# Tuning an antibody against an 8-oxo-dGTP diphosphatase

The target, an 8-oxo-dGTP diphosphatase from Planctomycetaceae: MQIIGISLVEHENCYVVGIRPEGAVLAGFAEFPGGKQLLPESTSETAVRECREETGLQVEALRLLHQEQFTYEHGEVLLDFWQCKLVDGQSPDSLQAPWKWIPRNELDSYSFPPANAVVLEQIRISTPVD

The starting antibody Fv: VH: QVQLVQSGAEVKKPGSSVKVSCKASGGTLNIYGLSWVRQAPGQGLEWMGGIEFIYGLTNYAQKFQGRVTITADESTSTAYMELSSLRSEDTAVYYCARPPYGTPHQPGKAIWGQGTMVTVSS VL: DIQMTQSPSTLSASVGDRVTITCRASQSVIRYVAWYQQKPGKAPKLLIYKASRLGSGVPSRFSGSGSGTEFTLTISSLQPDDFATYYCQQLLREPFTFGGGTKVEIK

In silico complex, binder last:
Amino acid sequence: MQIIGISLVEHENCYVVGIRPEGAVLAGFAEFPGGKQLLPESTSETAVRECREETGLQVEALRLLHQEQFTYEHGEVLLDFWQCKLVDGQSPDSLQAPWKWIPRNELDSYSFPPANAVVLEQIRISTPVD
Amino acid sequence: QVQLVQSGAEVKKPGSSVKVSCKASGGTLNIYGLSWVRQAPGQGLEWMGGIEFIYGLTNYAQKFQGRVTITADESTSTAYMELSSLRSEDTAVYYCARPPYGTPHQPGKAIWGQGTMVTVSS
Amino acid sequence: DIQMTQSPSTLSASVGDRVTITCRASQSVIRYVAWYQQKPGKAPKLLIYKASRLGSGVPSRFSGSGSGTEFTLTISSLQPDDFATYYCQQLLREPFTFGGGTKVEIK
Repeated sequence: MQIIGISLVEHENCYVVGIRPEGAVLAGFAEFPGGKQLLPESTSETAVRECREETGLQVEALRLLHQEQFTYEHGEVLLDFWQCKLVDGQSPDSLQAPWKWIPRNELDSYSFPPANAVVLEQIRISTPVD
Repeated sequence: QVQLVQSGAEVKKPGSSVKVSCKASGGTLNIYGLSWVRQAPGQGLEWMGGIEFIYGLTNYAQKFQGRVTITADESTSTAYMELSSLRSEDTAVYYCARPPYGTPHQPGKAIWGQGTMVTVSS
Repeated sequence: DIQMTQSPSTLSASVGDRVTITCRASQSVIRYVAWYQQKPGKAPKLLIYKASRLGSGVPSRFSGSGSGTEFTLTISSLQPDDFATYYCQQLLREPFTFGGGTKVEIK
């Protein structure tokens, strides 16, 4: 089983998003930071570590928003989507290219892999009281 | 501009196998997320299987499980669909396709191969 | 598997008519529905994706709506070029199933 930790890094109603470069797997699609779990870490630790490695941001995992599981003849893949925030003192401007802060209400304009569909809908229908 | 070009029409006997190729050209290859879809004469579109978006794993519709194999060769920018134990009801046009995607600055596109006719007859 | 039930299977209309084709999903597909036009001997052509977004180069007389389980393709003023078969497809979960198709015949 492959286990993937994904960080949904939110700041001021924007999310950290990358566009996969040409020549890469899923070129042209948007993605959230994440990667394979490296035992003995938890998937929340995976999400935090991959976010730091890929984007330069130090974040705190707050809660598991959604889990996707796919079963294939030759294996299973588990994706854990973690809501994250910047740690105290981390500047949002430290975000490394090519990652971008995308406003929550603009996420629907991007094409993400289908595995992200449920978490994207959860983000879209969430309405702050304010 | 990416195009999907498929191999030519084939005539097969029942019980044999067919392997249809789908080559990406005119741009950077992205064979992940490709689907294989067939259409029997006078019938609708039927999703057969595809290469999963995230890790390139293959998935198949239950109807074809055990008879279909989808593979890819990144060095040649080509995906393949092989269907075994062919029957007369497997006579169809077989398509490879990329699902539609778009960005805020570009309207969405789907890319379909031209189709490959496979005829299964004694 | 998510079943897509498309209706009607055949529809006759005159040039200038407003045409409405529907798809119902057996469970929520959120807004992950595409609509295609297909003419005989040709590959399908994208019209609508994500339920309501117009595909590249598609005339504005085509529109899509819906979310959850109910989806509609509308042609606001049917043109002679719109004689074709139309398909919906859900793109939330594999297998990415299609509706059964709607053949639009121009009277």

Numbering is sequential along each chain, with no antibody scheme applied. All structures and outcomes here came from prediction rather than measurement, and real binding may differ.

The heavy chain initially met the target's V25–F29 stretch, strand residues I4, Y72 and V77, and the S109–A115 segment. The light chain faced target P114, A117, V118 and E121, with basic side chains near the acidic D108 and E68. Each step altered the incumbent, the best design so far, and was compared with it.

## Step 1: Heavy-chain F53N and T58A

With these CDR-H2 changes, predicted affinity increased, and both were kept. Heavy-chain F53 had rested against target L26, F29, P113 and P114, whereas the smaller, polar asparagine lay against Y72. Heavy-chain A58 made a backbone hydrogen bond with target E73, and I54 traded target A115 for R20. Losing the ring may have let the loop settle differently, though neither change was tested alone.

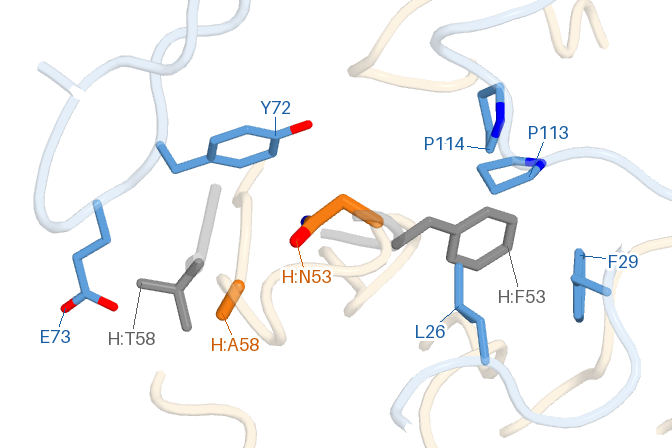
Heavy-chain F53N and T58A near target L26, F29, Y72, E73, P113 and P114, with old side chains gray, new ones orange and target residues blue. The close-ups each come from a single predicted structure, whose polar contacts are dashed; the text goes by what most predictions agree on, which may be fewer bonds.

## Step 2: Light-chain R93D and F96I

This CDR-L3 pair came out behind in the prediction and was dropped. Light-chain R93 had formed a salt bridge with target E68, and F96 had covered P114. Neither replacement held a steady contact. Aspartate is a poor partner for glutamate, and isoleucine lacks the flat face that stacks against proline, so either could have contributed.

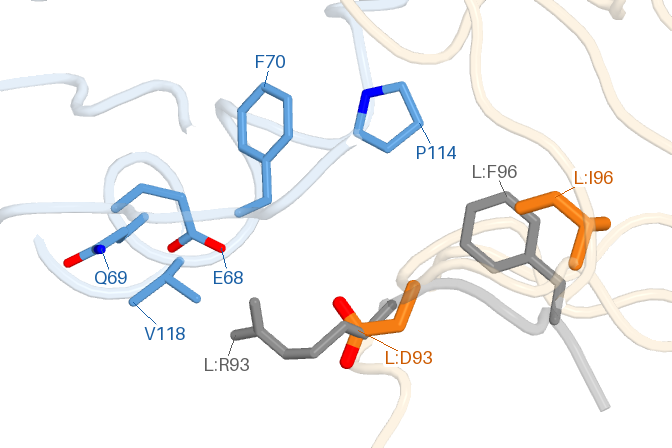
Light-chain R93D and F96I with target E68, F70, P114 and V118.

## Step 3: Light-chain I30F and A51S

The predicted effect of I30F, in CDR-L1, and A51S, in CDR-L2, was positive, giving a new incumbent. Light-chain I30 had touched target V118 and E121, while phenylalanine touched only E121. Light-chain position 51 had no steady contact before or after. The contacts did not explain the gain.

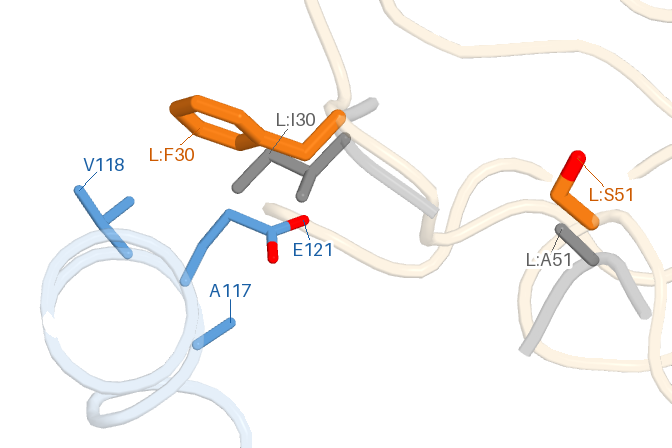
Light-chain I30F and A51S with target A117, V118 and E121.

## Step 4: Heavy-chain T103R and P104T

The variant with these CDR-H3 changes was predicted to bind worse and was set aside. Heavy-chain R103 only grazed target S111, as threonine had. P104 had sat against target G28 and F29, but its replacement merely brushed F29 and S111, and heavy-chain Y101 lost target P114. Proline's rigid ring may have helped position the loop.

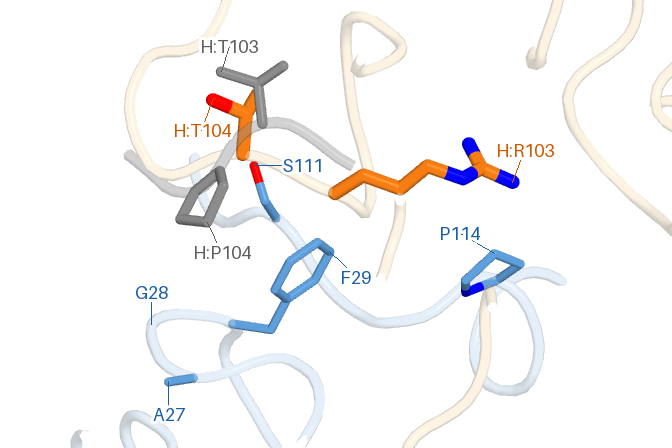
Heavy-chain T103R and P104T beside target G28, F29, S111 and P114.

## Step 5: Heavy-chain N30F and G56E

Predicted affinity decreased sharply with N30F, in CDR-H1, and G56E, in CDR-H2, so the incumbent stayed. Heavy-chain N30 had nestled against target L26 and A27, which phenylalanine hardly reached. G56 had skimmed target V25, while glutamate found no steady partner. The pose shifted, and although heavy-chain G102 gained hydrogen bonds to target S111, light-chain K50 lost its salt bridge with D108. The added bulk perhaps fitted poorly beside the target loop.

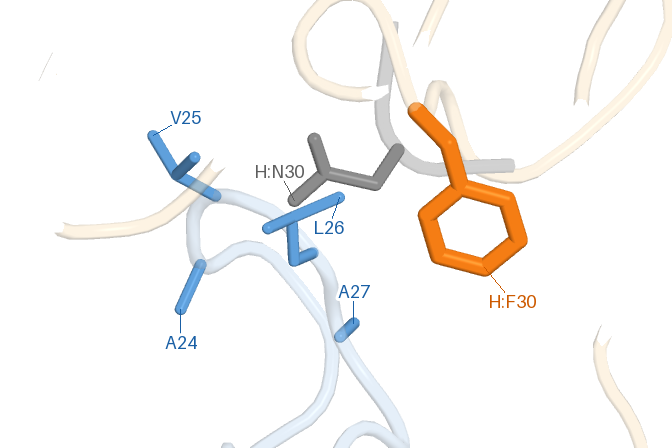
Heavy-chain N30F beside target A24, V25, L26 and A27.

## Step 6: Heavy-chain N53F and light-chain F30I

Restoring these two starting residues left the design far behind in the prediction, and both reversions were discarded. Heavy-chain N53 had by now only skirted target V25 and L26. Phenylalanine leaned on L26, but neighbouring I54 lost target R20. Light-chain I30 reached target A117 and V118 as well as E121. More contacts at the changed positions thus did not mean better predicted binding, and at least one of the two earlier substitutions evidently mattered.

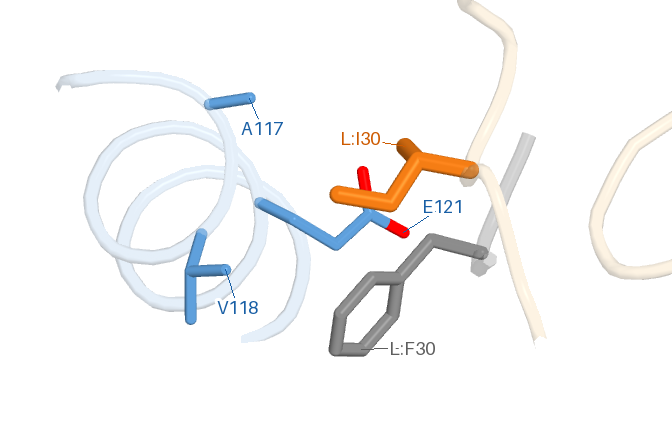
Light-chain F30I against target A117, V118 and E121.

## Step 7: Heavy-chain I51L and L57V

These conservative CDR-H2 changes had a strongly negative predicted effect and were not retained. Heavy-chain position 51 lost its faint touch on target L26, while V57 still met Y72. Their neighbours suffered: heavy-chain I54 lost target L26, Y55 lost L79, and Y101 lost P114. Side-chain shape here probably helped position the surrounding hydrophobic contacts.

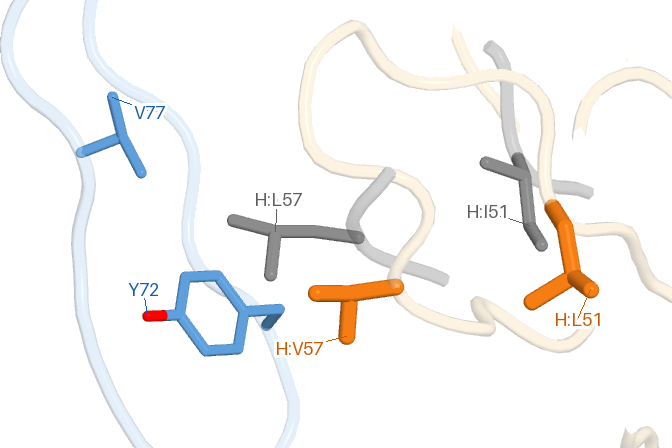
Heavy-chain I51L and L57V near target Y72 and V77.

## Step 8: Heavy-chain I54V and light-chain F30R

This variant was predicted to bind far worse, and the incumbent stood. Heavy-chain I54 had bridged target R20, L26 and P113, and light-chain F30 had lain against E121. The variant could not be placed reliably, leaving no new contacts to interpret. Valine's shorter reach or arginine's charge might have been responsible.

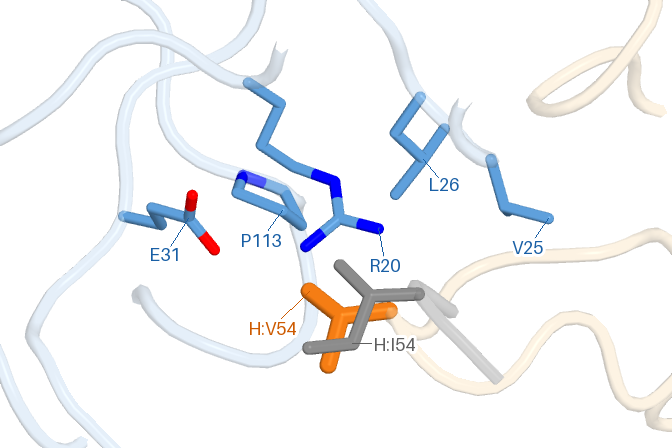
Heavy-chain I54V with target R20, V25, L26 and P113.

## Step 9: Heavy-chain N53I and T103V

Predicted affinity fell steeply with this pair, and neither change was kept. Heavy-chain N53 had lightly touched target V25 and L26, and T103 had grazed S111. The variant yielded no trustworthy binding geometry. Both changes replaced polar groups with hydrophobic ones, suggesting that at least one of these positions preferred a polar residue.

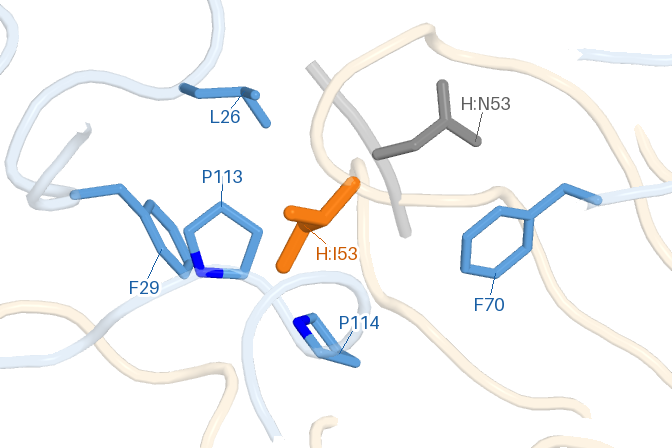
Heavy-chain N53I with target L26, F29, F70, P113 and P114.

## Step 10: Heavy-chain G102A and light-chain R31F

The prediction put this combination far behind the incumbent, which remained in place. Heavy-chain G102 had only brushed target F29, whereas light-chain R31 had formed salt bridges with D108 and E121, despite lying close to the like-charged R124. The variant's placement was uncertain. Phenylalanine cannot pair with those acids, a plausible cost, but the alanine may also have contributed.

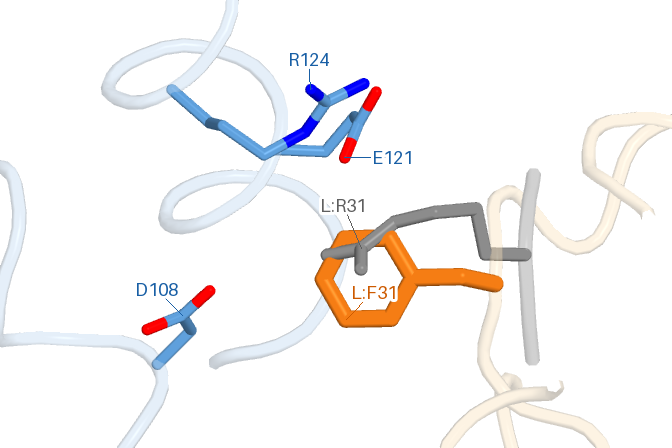
Light-chain R31F near target D108, E121 and R124.

## Step 11: Heavy-chain Y101G and G102S

Predicted affinity was essentially unchanged by these CDR-H3 changes, so the incumbent was retained. Heavy-chain Y101 had covered target P114, while glycine instead hydrogen-bonded through its backbone to S111. S102 grazed target F29 much as before, and light-chain K50 lost a hydrogen bond to the D108 backbone. Gains and losses may have cancelled.

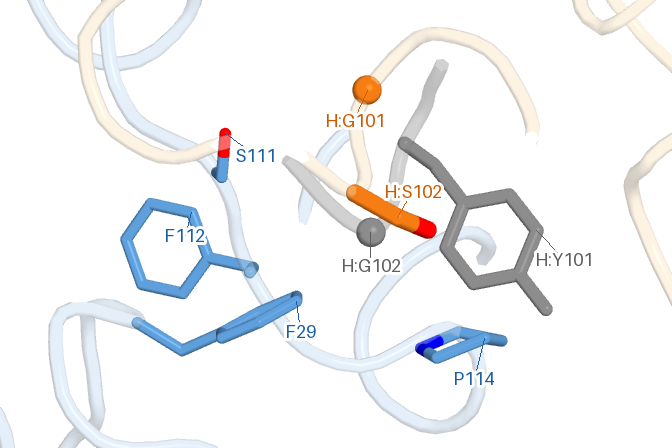
Heavy-chain Y101G and G102S beside target F29, S111 and P114.

## Step 12: Heavy-chain G102V and light-chain F30K

Together these had a large negative predicted effect and were discarded. Heavy-chain G102 had lain at the edge of target F29, and light-chain F30 against E121, but no dependable pose emerged for the variant. Lysine, like arginine earlier, brought no evident benefit from the nearby acid. Position 102 had accepted serine only alongside a new glycine, so this loop may have needed flexibility.

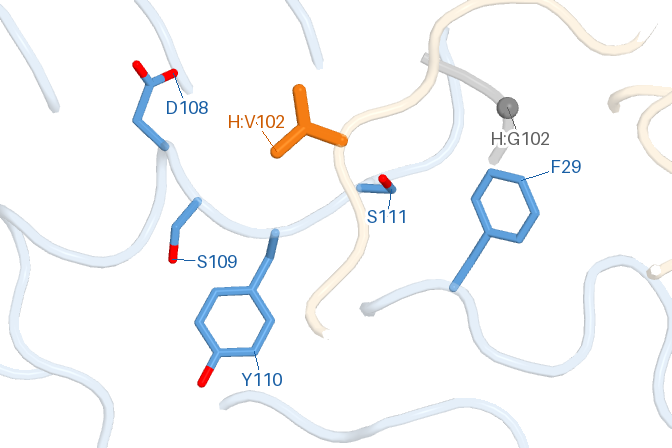
Heavy-chain G102V, laid onto the earlier design's pose, with target F29, S109, Y110 and S111.

## Step 13: Heavy-chain Y32I and P104W

With Y32I in CDR-H1 and P104W in CDR-H3, the design was predicted to bind much worse, and the incumbent held. Heavy-chain I32 kept tyrosine's contact with target V25. Where proline had met target G28 and F29, tryptophan reached I19, A30 and Y110 and made a backbone hydrogen bond with G28. These contacts did not explain the drop, though removing proline may again have unsettled the loop.

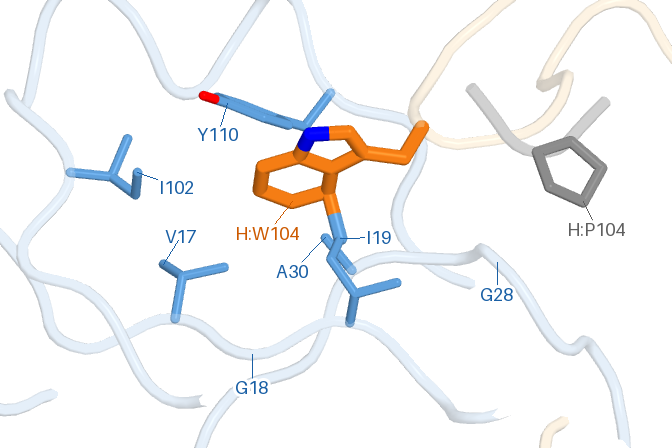
Heavy-chain P104W with target I19, G28, A30 and Y110, the old binder laid onto the new pose.

## Step 14: Heavy-chain Y32L and T103N

This pair came out ahead in the prediction and became the incumbent. Heavy-chain L32 preserved the contact with target V25, and N103 settled against Y110, where threonine had only grazed S111. The pose shifted: heavy-chain N30 gained target V25, P99 gained F29, and Y101 gained G28. Meanwhile heavy-chain I54 lost target P113, Y101 lost P114, and P104 lost G28. The new seating may have fitted better, but the credit could not be divided between the changes.

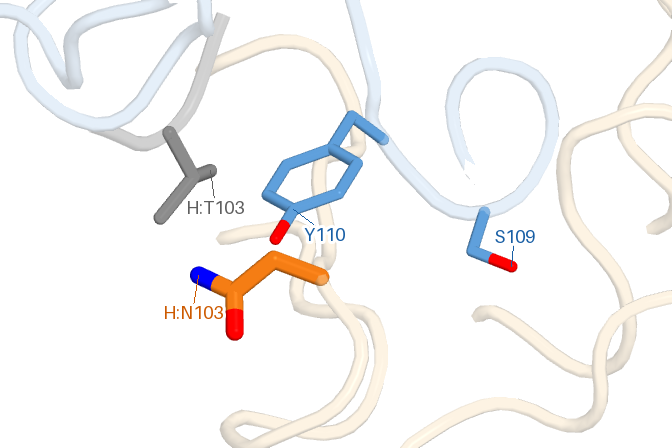
Heavy-chain T103N beside target S109 and Y110, the old binder laid onto the new pose.

## Step 15: Heavy-chain P100M and light-chain L91W

These CDR3 changes finished about level with the incumbent in the prediction and were not adopted. Heavy-chain M100 skimmed target F29, as proline had. Light-chain L91 had scarcely reached target P114, while tryptophan spread across F29, P113 and P114. That broader hydrophobic contact brought no net predicted gain.

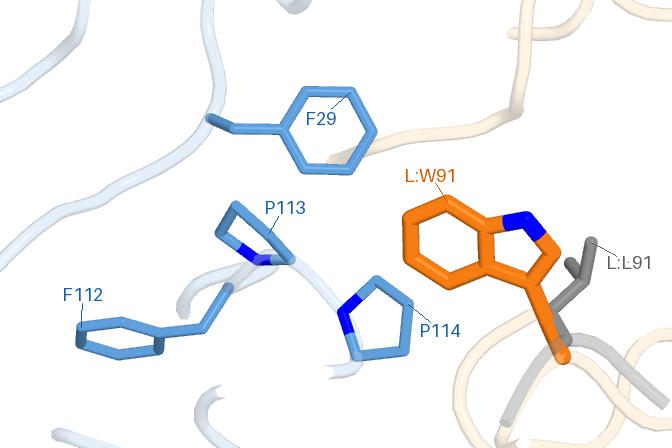
Light-chain L91W against target F29, P113 and P114.

## Step 16: Heavy-chain P100M and light-chain F96D

Predicted affinity decreased greatly with this combination, which was dropped. Heavy-chain M100 had no steady contact, and light-chain D96 lost phenylalanine's hold on target P114. Contacts from heavy-chain N30, P99 and Y101 to target V25, F29 and G28 also vanished. Since P100M had been tolerated alongside L91W, the likelier cause was replacing the aromatic ring with a charge.

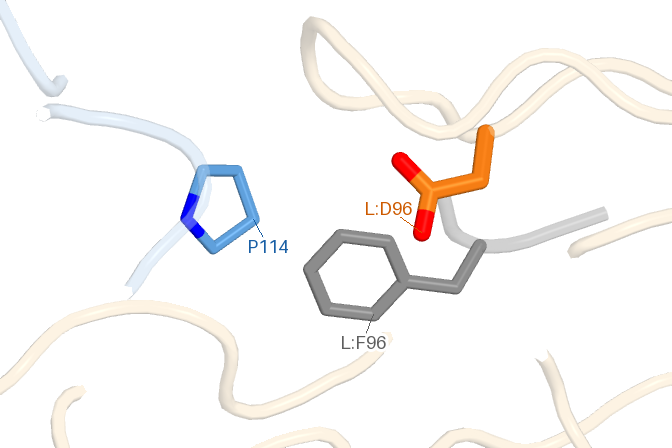
Light-chain F96D beside target P114.

## What the predictions favor at this site

The best design came from step 14, carrying heavy-chain Y32L, F53N, T58A and T103N and light-chain I30F and A51S. It was predicted to bind far better than the start, with a confidently modelled interface.

Its sequence: VH: QVQLVQSGAEVKKPGSSVKVSCKASGGTLNILGLSWVRQAPGQGLEWMGGIENIYGLANYAQKFQGRVTITADESTSTAYMELSSLRSEDTAVYYCARPPYGNPHQPGKAIWGQGTMVTVSS VL: DIQMTQSPSTLSASVGDRVTITCRASQSVFRYVAWYQQKPGKAPKLLIYKSSRLGSGVPSRFSGSGSGTEFTLTISSLQPDDFATYYCQQLLREPFTFGGGTKVEIK

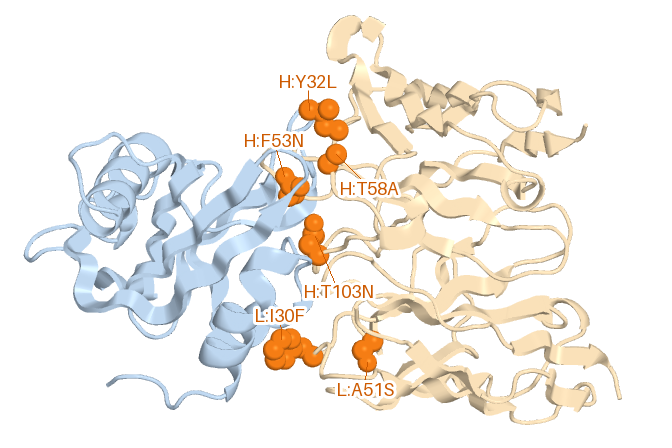
The final complex, with the target pale blue, the binder pale orange and side chains differing from the start as orange spheres.

Because changes came in pairs, individual preferences remain inferences. On the heavy chain, the predictions favored hydrophobic side chains for the target's hydrophobic surface: L32 at V25, I54 at R20 and L26, Y55 at I4, V77 and L79, and L57 at Y72. Asparagine suited heavy-chain positions 30, 53 and 103, beside target V25, Y72 and Y110 respectively. In CDR-H3, the favored arrangement placed P99 and Y101 against target F29, the G102 backbone in hydrogen bonds with S111, and P104 against S109 and Y110.

On the light chain, they favored positive charge from R31, K50 and R53 around target D108, and from R93 at E68. Aromatic F30, Y32 and F96 covered the helical surface from target P114 to E121.

The predictions argued against removing those salt bridges, putting charges at light-chain 30 or 96, making heavy-chain 30 or 53 hydrophobic, and replacing heavy-chain P104 or the loop's glycine without compensation. Even conservative swaps in CDR-H2 were risky, and a larger side chain with more contacts did not reliably improve predicted binding.